The binding site on this STAS domain-containing protein from an unclassified Embleya is a largely helical surface where exposed leucines lie among small polar residues and charged side chains. A nanobody must cover the hydrocarbon without stranding polar groups away from water. All structures and binding effects here come from computation rather than measurement.

Target: MYSCPSFTVTTVLAASSAVITVSGEIDVDAVPELEFALDRCLDQRSGVIRLDLGAVRFCDCAGLSALLRARLRAYGLGSTLLLHDVPPAVARLLTLTETDELFERRVAAA

Starting nanobody: DVQLQASGGGSVQAGGSLRLSCVASQNLSRFKIVGWYRQVPGSQRERVALIIVDLAILAGSVEGRFTISRDNAKNSIYLQMNNLKPEDSAVYYCRAANPNDYWGQGTQVTVSS

In silico complex, binder last:
Amino acid sequence: MYSCPSFTVTTVLAASSAVITVSGEIDVDAVPELEFALDRCLDQRSGVIRLDLGAVRFCDCAGLSALLRARLRAYGLGSTLLLHDVPPAVARLLTLTETDELFERRVAAA
Amino acid sequence: DVQLQASGGGSVQAGGSLRLSCVASQNLSRFKIVGWYRQVPGSQRERVALIIVDLAILAGSVEGRFTISRDNAKNSIYLQMNNLKPEDSAVYYCRAANPNDYWGQGTQVTVSS
């Protein structure tokens, strides 16, 4: 059960794709619900999963770890996880940890 | 403030192994990000391995050969380096962050022929 309006996640599943929209704060309390949504999409073998982060206002290391875990798992299963509309709160952590290369490498389809 | 002391570097033949250690002066468990970086003279420092909370991330060039771990009881961060190659030669630096950065002094790894 998530806290009041500090975190929400909604998922739209299609035949071969999914869109997950996240808002609020991605911290340790949000991780279980976020990972459950991602696991649903991965379990159904969505070929492309779009994770919309545009309404995320806060992300800590627990949140970053969950996002990176999901991206690595998707790659291992042959799914594409796209981080869409990445806000400053998430981008800063990716830069600080120098893990943005994982994102760019997985997005580049050449 | 925390002080990080790196050790375990040295010279080894290609195919060999080394284990790097980094000891923190205070309780390591408060640091959510720990890792190892390396630098060859004239190049920028590059990430080798990181633990973010409970997730280990390895550089592609060392995946399958290196393992990062931490032991909070010993305030230590380790890098096990197997099947070493000449291109792994560098000064290796440990890092701990929460999120302020703290860096070790470096330990030289030299892999020959």

Numbering is sequential along each chain, not by an antibody scheme. Each candidate mutates the template, the best nanobody so far. Mutated residues always belong to the binder, and the residues they contact belong to the target.

## Candidate 1

K32→Y + L50→M changes a CDR1 lysine resting on target C61 and a CDR2 leucine resting on T97. The variant's predicted affinity is lower than the template's. No reliable binding geometry emerges, so the contacts cannot explain the loss.

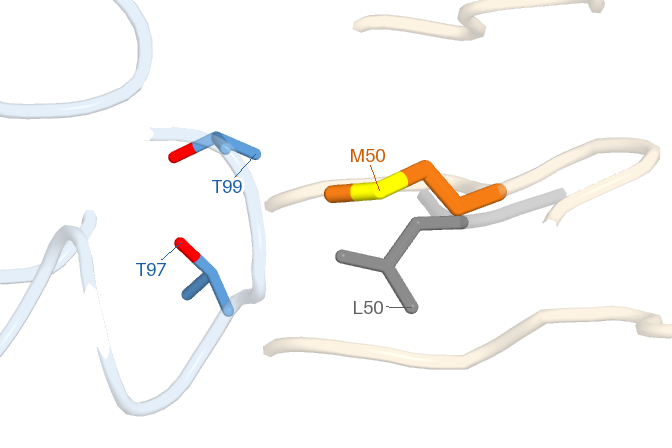
L50→M beside target T97 and T99, with the old side chain gray, the new one orange and the target blue. Each close-up shows one of several predicted models, with close polar atoms joined by dashes; the text follows the consensus of the predictions, so the two can differ.

## Candidate 2

I52→N + R95→K alters two hydrogen-bonding positions. I52 in CDR2 lies against target L64, S65 and T97 and bonds to S65 through its backbone, while R95 in CDR3 bonds to the L96 backbone. This variant is predicted to bind far less tightly than the template, and its placement is uncertain. Asparagine probably suits the nonpolar contacts poorly, and lysine lacks arginine's hydrogen-bonding geometry.

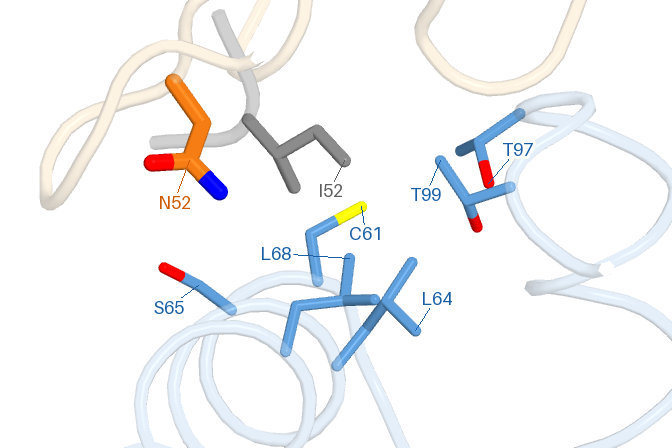
I52→N laid onto the template's pose, near target L64, S65 and T97.

## Candidate 3

R95→E + P99→V reverses the charge of the arginine bonded to target L96 and replaces a CDR3 proline that grazes it. Against the template, the pair loses heavily on predicted binding. No dependable pose results, but glutamate cannot donate a hydrogen bond to a backbone carbonyl, which may contribute.

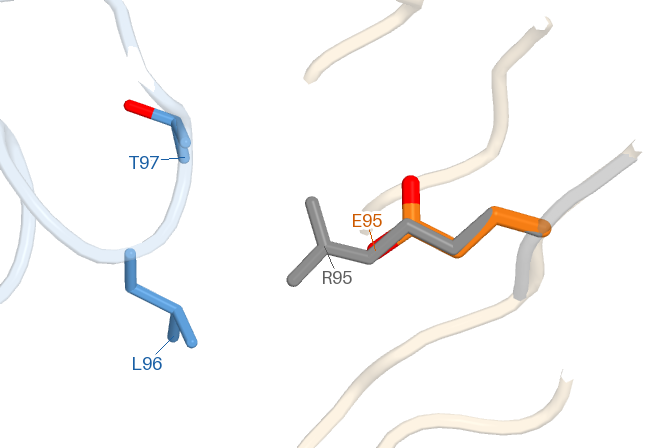
R95→E laid onto the template's pose, near target L96 and T97.

## Candidate 4

I52→P + V53→I changes the isoleucine on target L64, S65 and T97 and the neighboring valine on C61. Computed affinity is far lower than the template's, and the complex has no well-defined arrangement. Proline lacks an amide hydrogen and restricts the backbone, so it may disrupt the bond to S65.

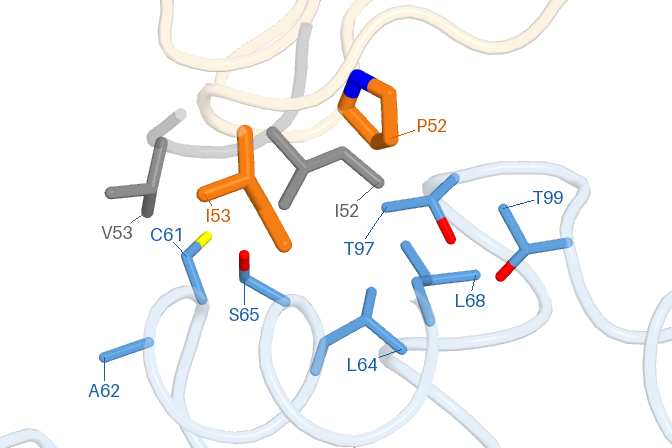
I52→P + V53→I near target C61, L64, S65 and T97.

## Candidate 5

K32→G + I57→L removes the side chain on target C61 and reshapes the CDR2 residue on L72. The variant is expected to bind more tightly than the template. G32 only brushes C61, L57 lightly meets L68, L72 and T99, and the binder's framework R47 gains a hydrogen bond to the target T97 backbone. Shedding a flexible lysine may ease the fit, though the mutations' contributions are not separable. Both are carried forward.

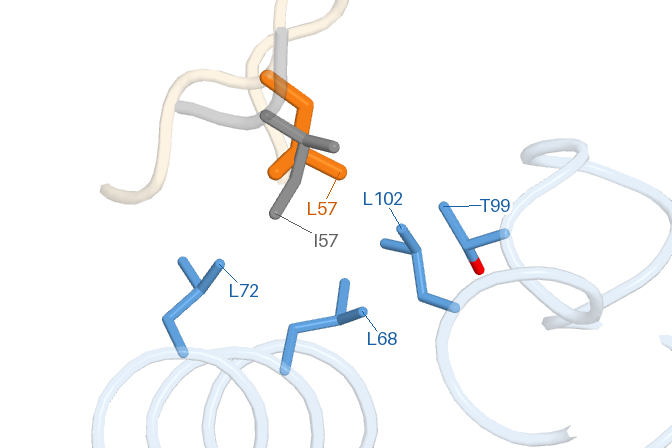
I57→L among target L68, L72, T99 and L102.

## Candidate 6

A56→I + N98→E changes a CDR2 alanine with no persistent contact and a CDR3 asparagine that grazes target C61. Against the template, the pair wins on modelled binding by a wide margin. The binder's E98 lies against target C61, L93 and L96 and forms a salt bridge with R92, while I56 skims L72. Contacts shift elsewhere, and binder D54 loses its hydrogen bond to target S65. Glutamate plausibly offers both a hydrocarbon stem for the leucines and a charge for the arginine, although I56 may also help. This becomes the template.

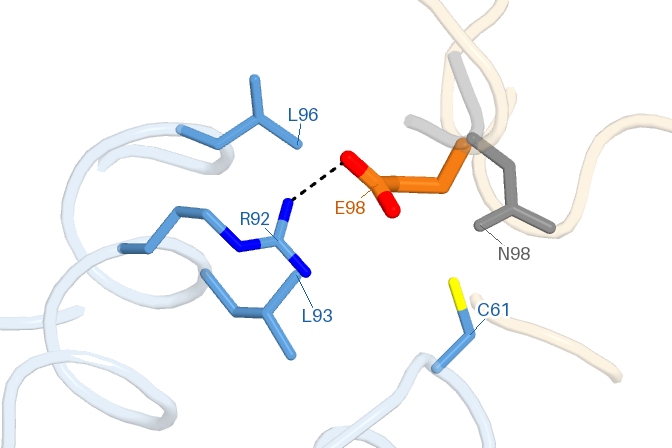
N98→E among target C61, R92, L93 and L96.

## Candidate 7

V53→M + D54→T replaces the valine on target C61 and the CDR2 aspartate paired with R69. Predicted affinity is about the same as the template's. M53 extends over C61, A62 and S65, but T54 forms no salt bridge, and binder I52 loses its backbone bond to target S65. Broader packing may offset the polar losses. The template stands.

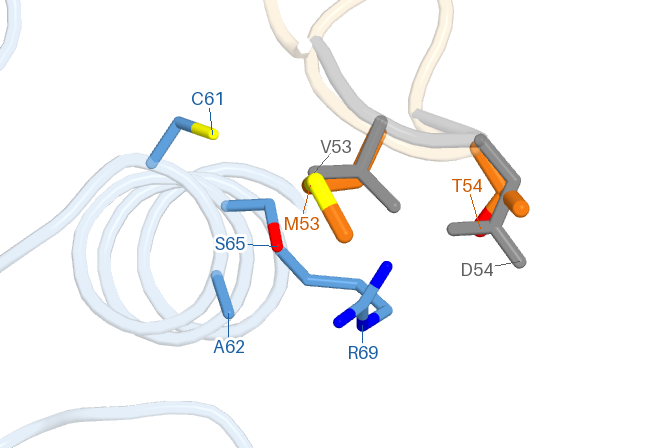
V53→M + D54→T near target C61, A62, S65 and R69.

## Candidate 8

I33→W + R95→N changes the CDR1 isoleucine on target C61 and T97 and the arginine that both bonds to and rests on L96. The variant is modelled to bind far less tightly than the template. W33 adds contact with L96, but N95 has no lasting partner, and the binder's E98 leaves target L93. Asparagine is probably too short, and the indole may crowd its neighbors.

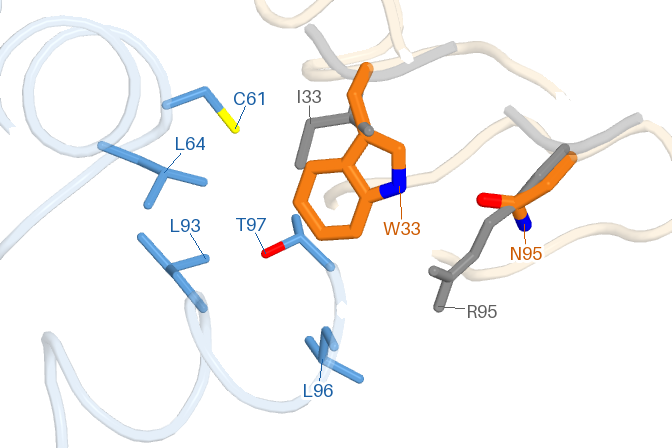
I33→W + R95→N near target C61, L93, L96 and T97.

## Candidate 9

I33→F + R95→M again replaces the residues on target C61, T97 and L96. Against the template, it is predicted to lose heavily on binding. F33 spreads onto L64, L93 and L96, yet M95 only skims L96 and cannot replace the hydrogen bond. Binder I52 also loses target L64 and its bond to S65, suggesting that the ring's extra contacts come at a neighbor's expense.

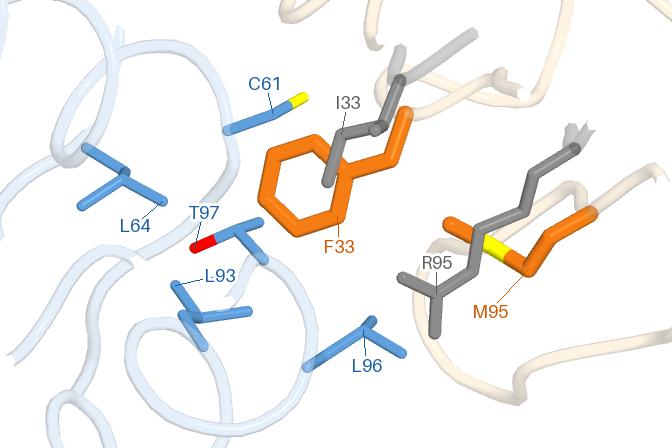
I33→F + R95→M near target C61, L64, L93, L96 and T97.

## Candidate 10

I33→Q + E98→I changes the isoleucine on target C61 and T97 and the glutamate that spans C61, L93 and L96 and pairs with R92. Computed affinity falls far below the template's. Q33 keeps only T97, while I98 retains the packing without the salt bridge. The charge pair probably matters, though the polar Q33 may share responsibility.

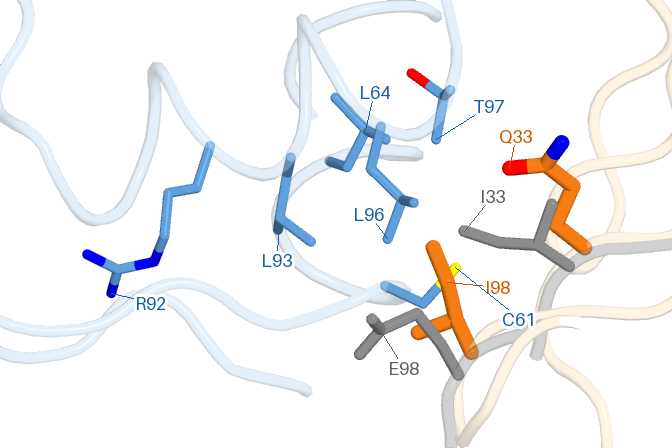
I33→Q + E98→I near target C61, R92, L93, L96 and T97.

## Candidate 11

I33→L + L57→V makes conservative changes to the residue on target C61 and T97 and the one now on L72 and L102. The variant is predicted to bind less tightly than the template. L33 loses C61, and the shorter V57 only grazes L68, T99 and L102. Although binder D54 regains its bond to target S65, shape and reach seem to count alongside hydrophobicity.

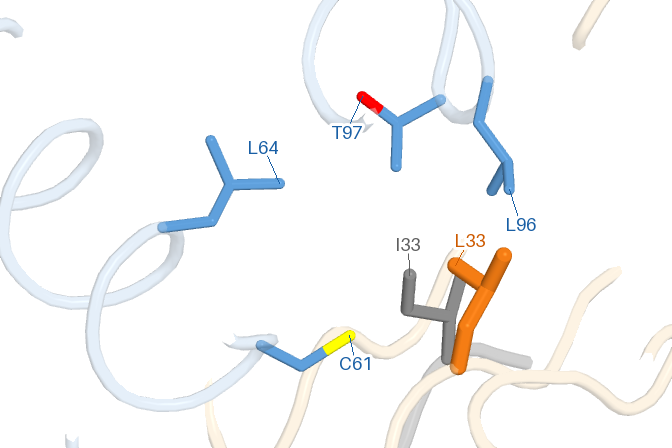
I33→L near target C61, L64, L96 and T97.

## Candidate 12

I33→D + D54→N puts a charge in place of the isoleucine on target C61 and T97 and neutralizes the partner of R69. Against the template, the pair loses badly on computed binding, and it yields no trustworthy pose. Candidate 7 tolerates losing that salt bridge, albeit with another change, so burying a carboxylate at position 33 is the stronger suspect.

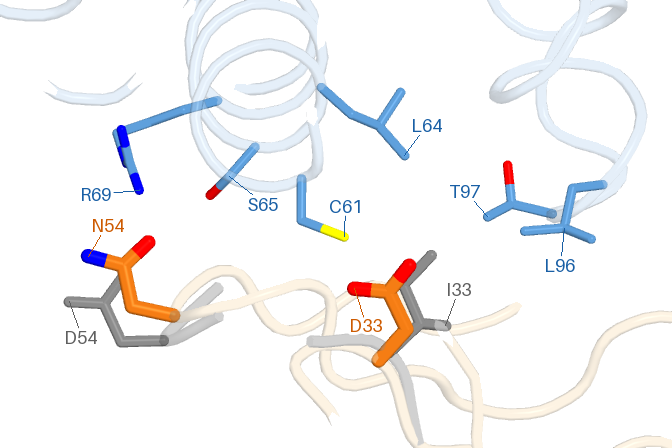
I33→D + D54→N laid onto the template's pose, near target C61, R69 and T97.

## Candidate 13

R30→K + L55→F changes a CDR1 arginine without stable contacts and the CDR2 leucine lying across target S65, L68, R69 and L72. Predicted affinity is higher than the template's. K30 also stays clear of the target. F55 covers L68, R69 and L72, and binder D54 recovers its bond to target S65, though some peripheral packing is lost. The ring plausibly suits the leucines and the arginine's stem, but no candidate tests it alone. Both mutations enter the template.

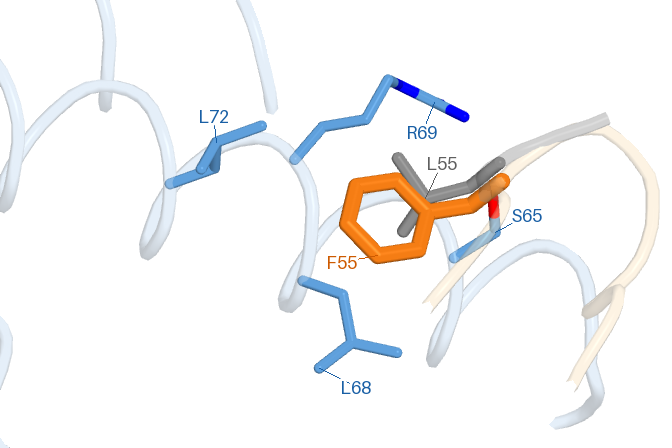
L55→F against target S65, L68, R69 and L72.

## Candidate 14

F55→L + R95→L replaces the ring on target L68, R69 and L72 and the arginine bonded to L96. The variant is expected to bind less tightly than the template. L55 holds only L68, while L95 rests on L96 without a hydrogen bond, and binder I52 loses its bond to target S65. Reduced coverage and lost polar contacts may both contribute.

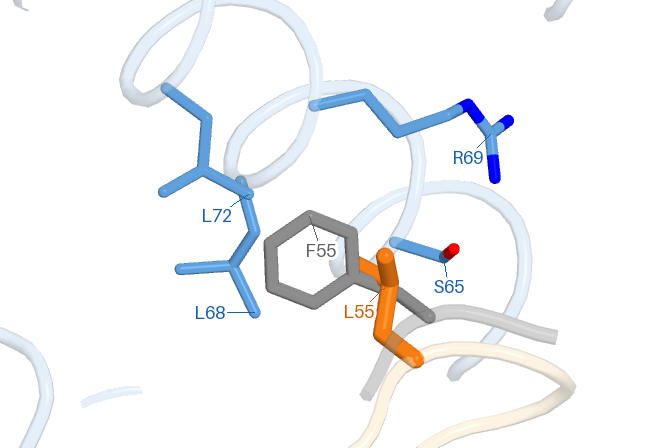
F55→L beside target S65, L68, R69 and L72.

## Candidate 15

I33→D + F55→V changes the isoleucine on target C61 and T97 and the ring on L68, R69 and L72. Against the template, it loses heavily on modelled binding. Its position on the target is unresolved, as with the earlier D33 variant, and valine is probably too small to span the ring's patch.

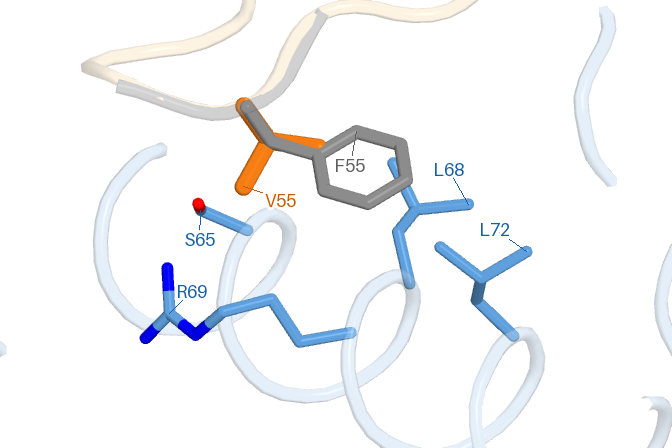
F55→V laid onto the template's pose, near target L68, R69 and L72.

## Candidate 16

E98→L + P99→S replaces the glutamate on target C61, R92, L93 and L96 and a proline now without regular contact. Computed affinity is far lower than the template's. L98 retains only C61, and S99 finds no partner. As in candidate 10, losing the salt bridge is a plausible cause, though removing proline may also loosen CDR3.

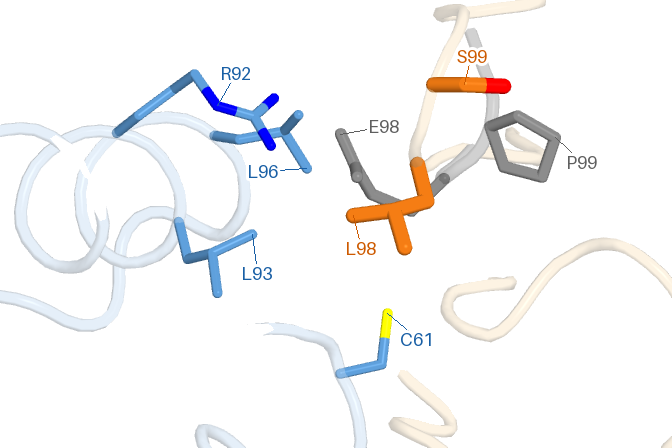
E98→L + P99→S near target C61, R92, L93 and L96.

## The final design

Candidate 13 is the best overall, carrying R30→K + K32→G + L55→F + A56→I + I57→L + N98→E. Its interface is modelled with confidence, and its predicted binding is far stronger than the starting nanobody's.

Final nanobody: DVQLQASGGGSVQAGGSLRLSCVASQNLSKFGIVGWYRQVPGSQRERVALIIVDFILLAGSVEGRFTISRDNAKNSIYLQMNNLKPEDSAVYYCRAAEPNDYWGQGTQVTVSS

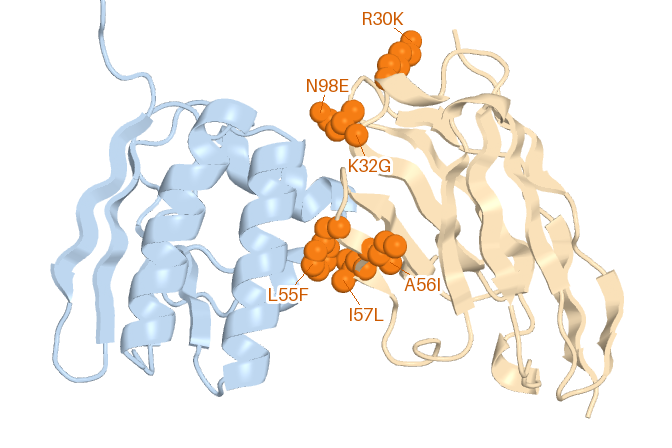
The final complex, with the target pale blue, the binder pale orange and side chains that differ from the start as orange spheres.

## What the target favors

The predictions favor a nonpolar center with well-placed polar anchors, although paired mutations leave individual contributions uncertain. Binder I33, L50, I52 and V53 cover target C61, L64, S65 and T97, with isoleucine preferred at 33 and 52. An aromatic at binder position 55 suits target L68, R69 and L72, and leucine at 57 reaches target L102.

The favored anchors are binder E98 paired with target R92, binder R95 bonded to the target L96 backbone, and binder R47 bonded to the backbone of target T97 and E98. The salt bridge from binder D54 to target R69 appears more negotiable.

The predictions argue against aromatic, polar or charged residues at binder position 33, asparagine or proline at 52, valine at 55 or 57, any tested replacement of R95, and purely nonpolar side chains at 98.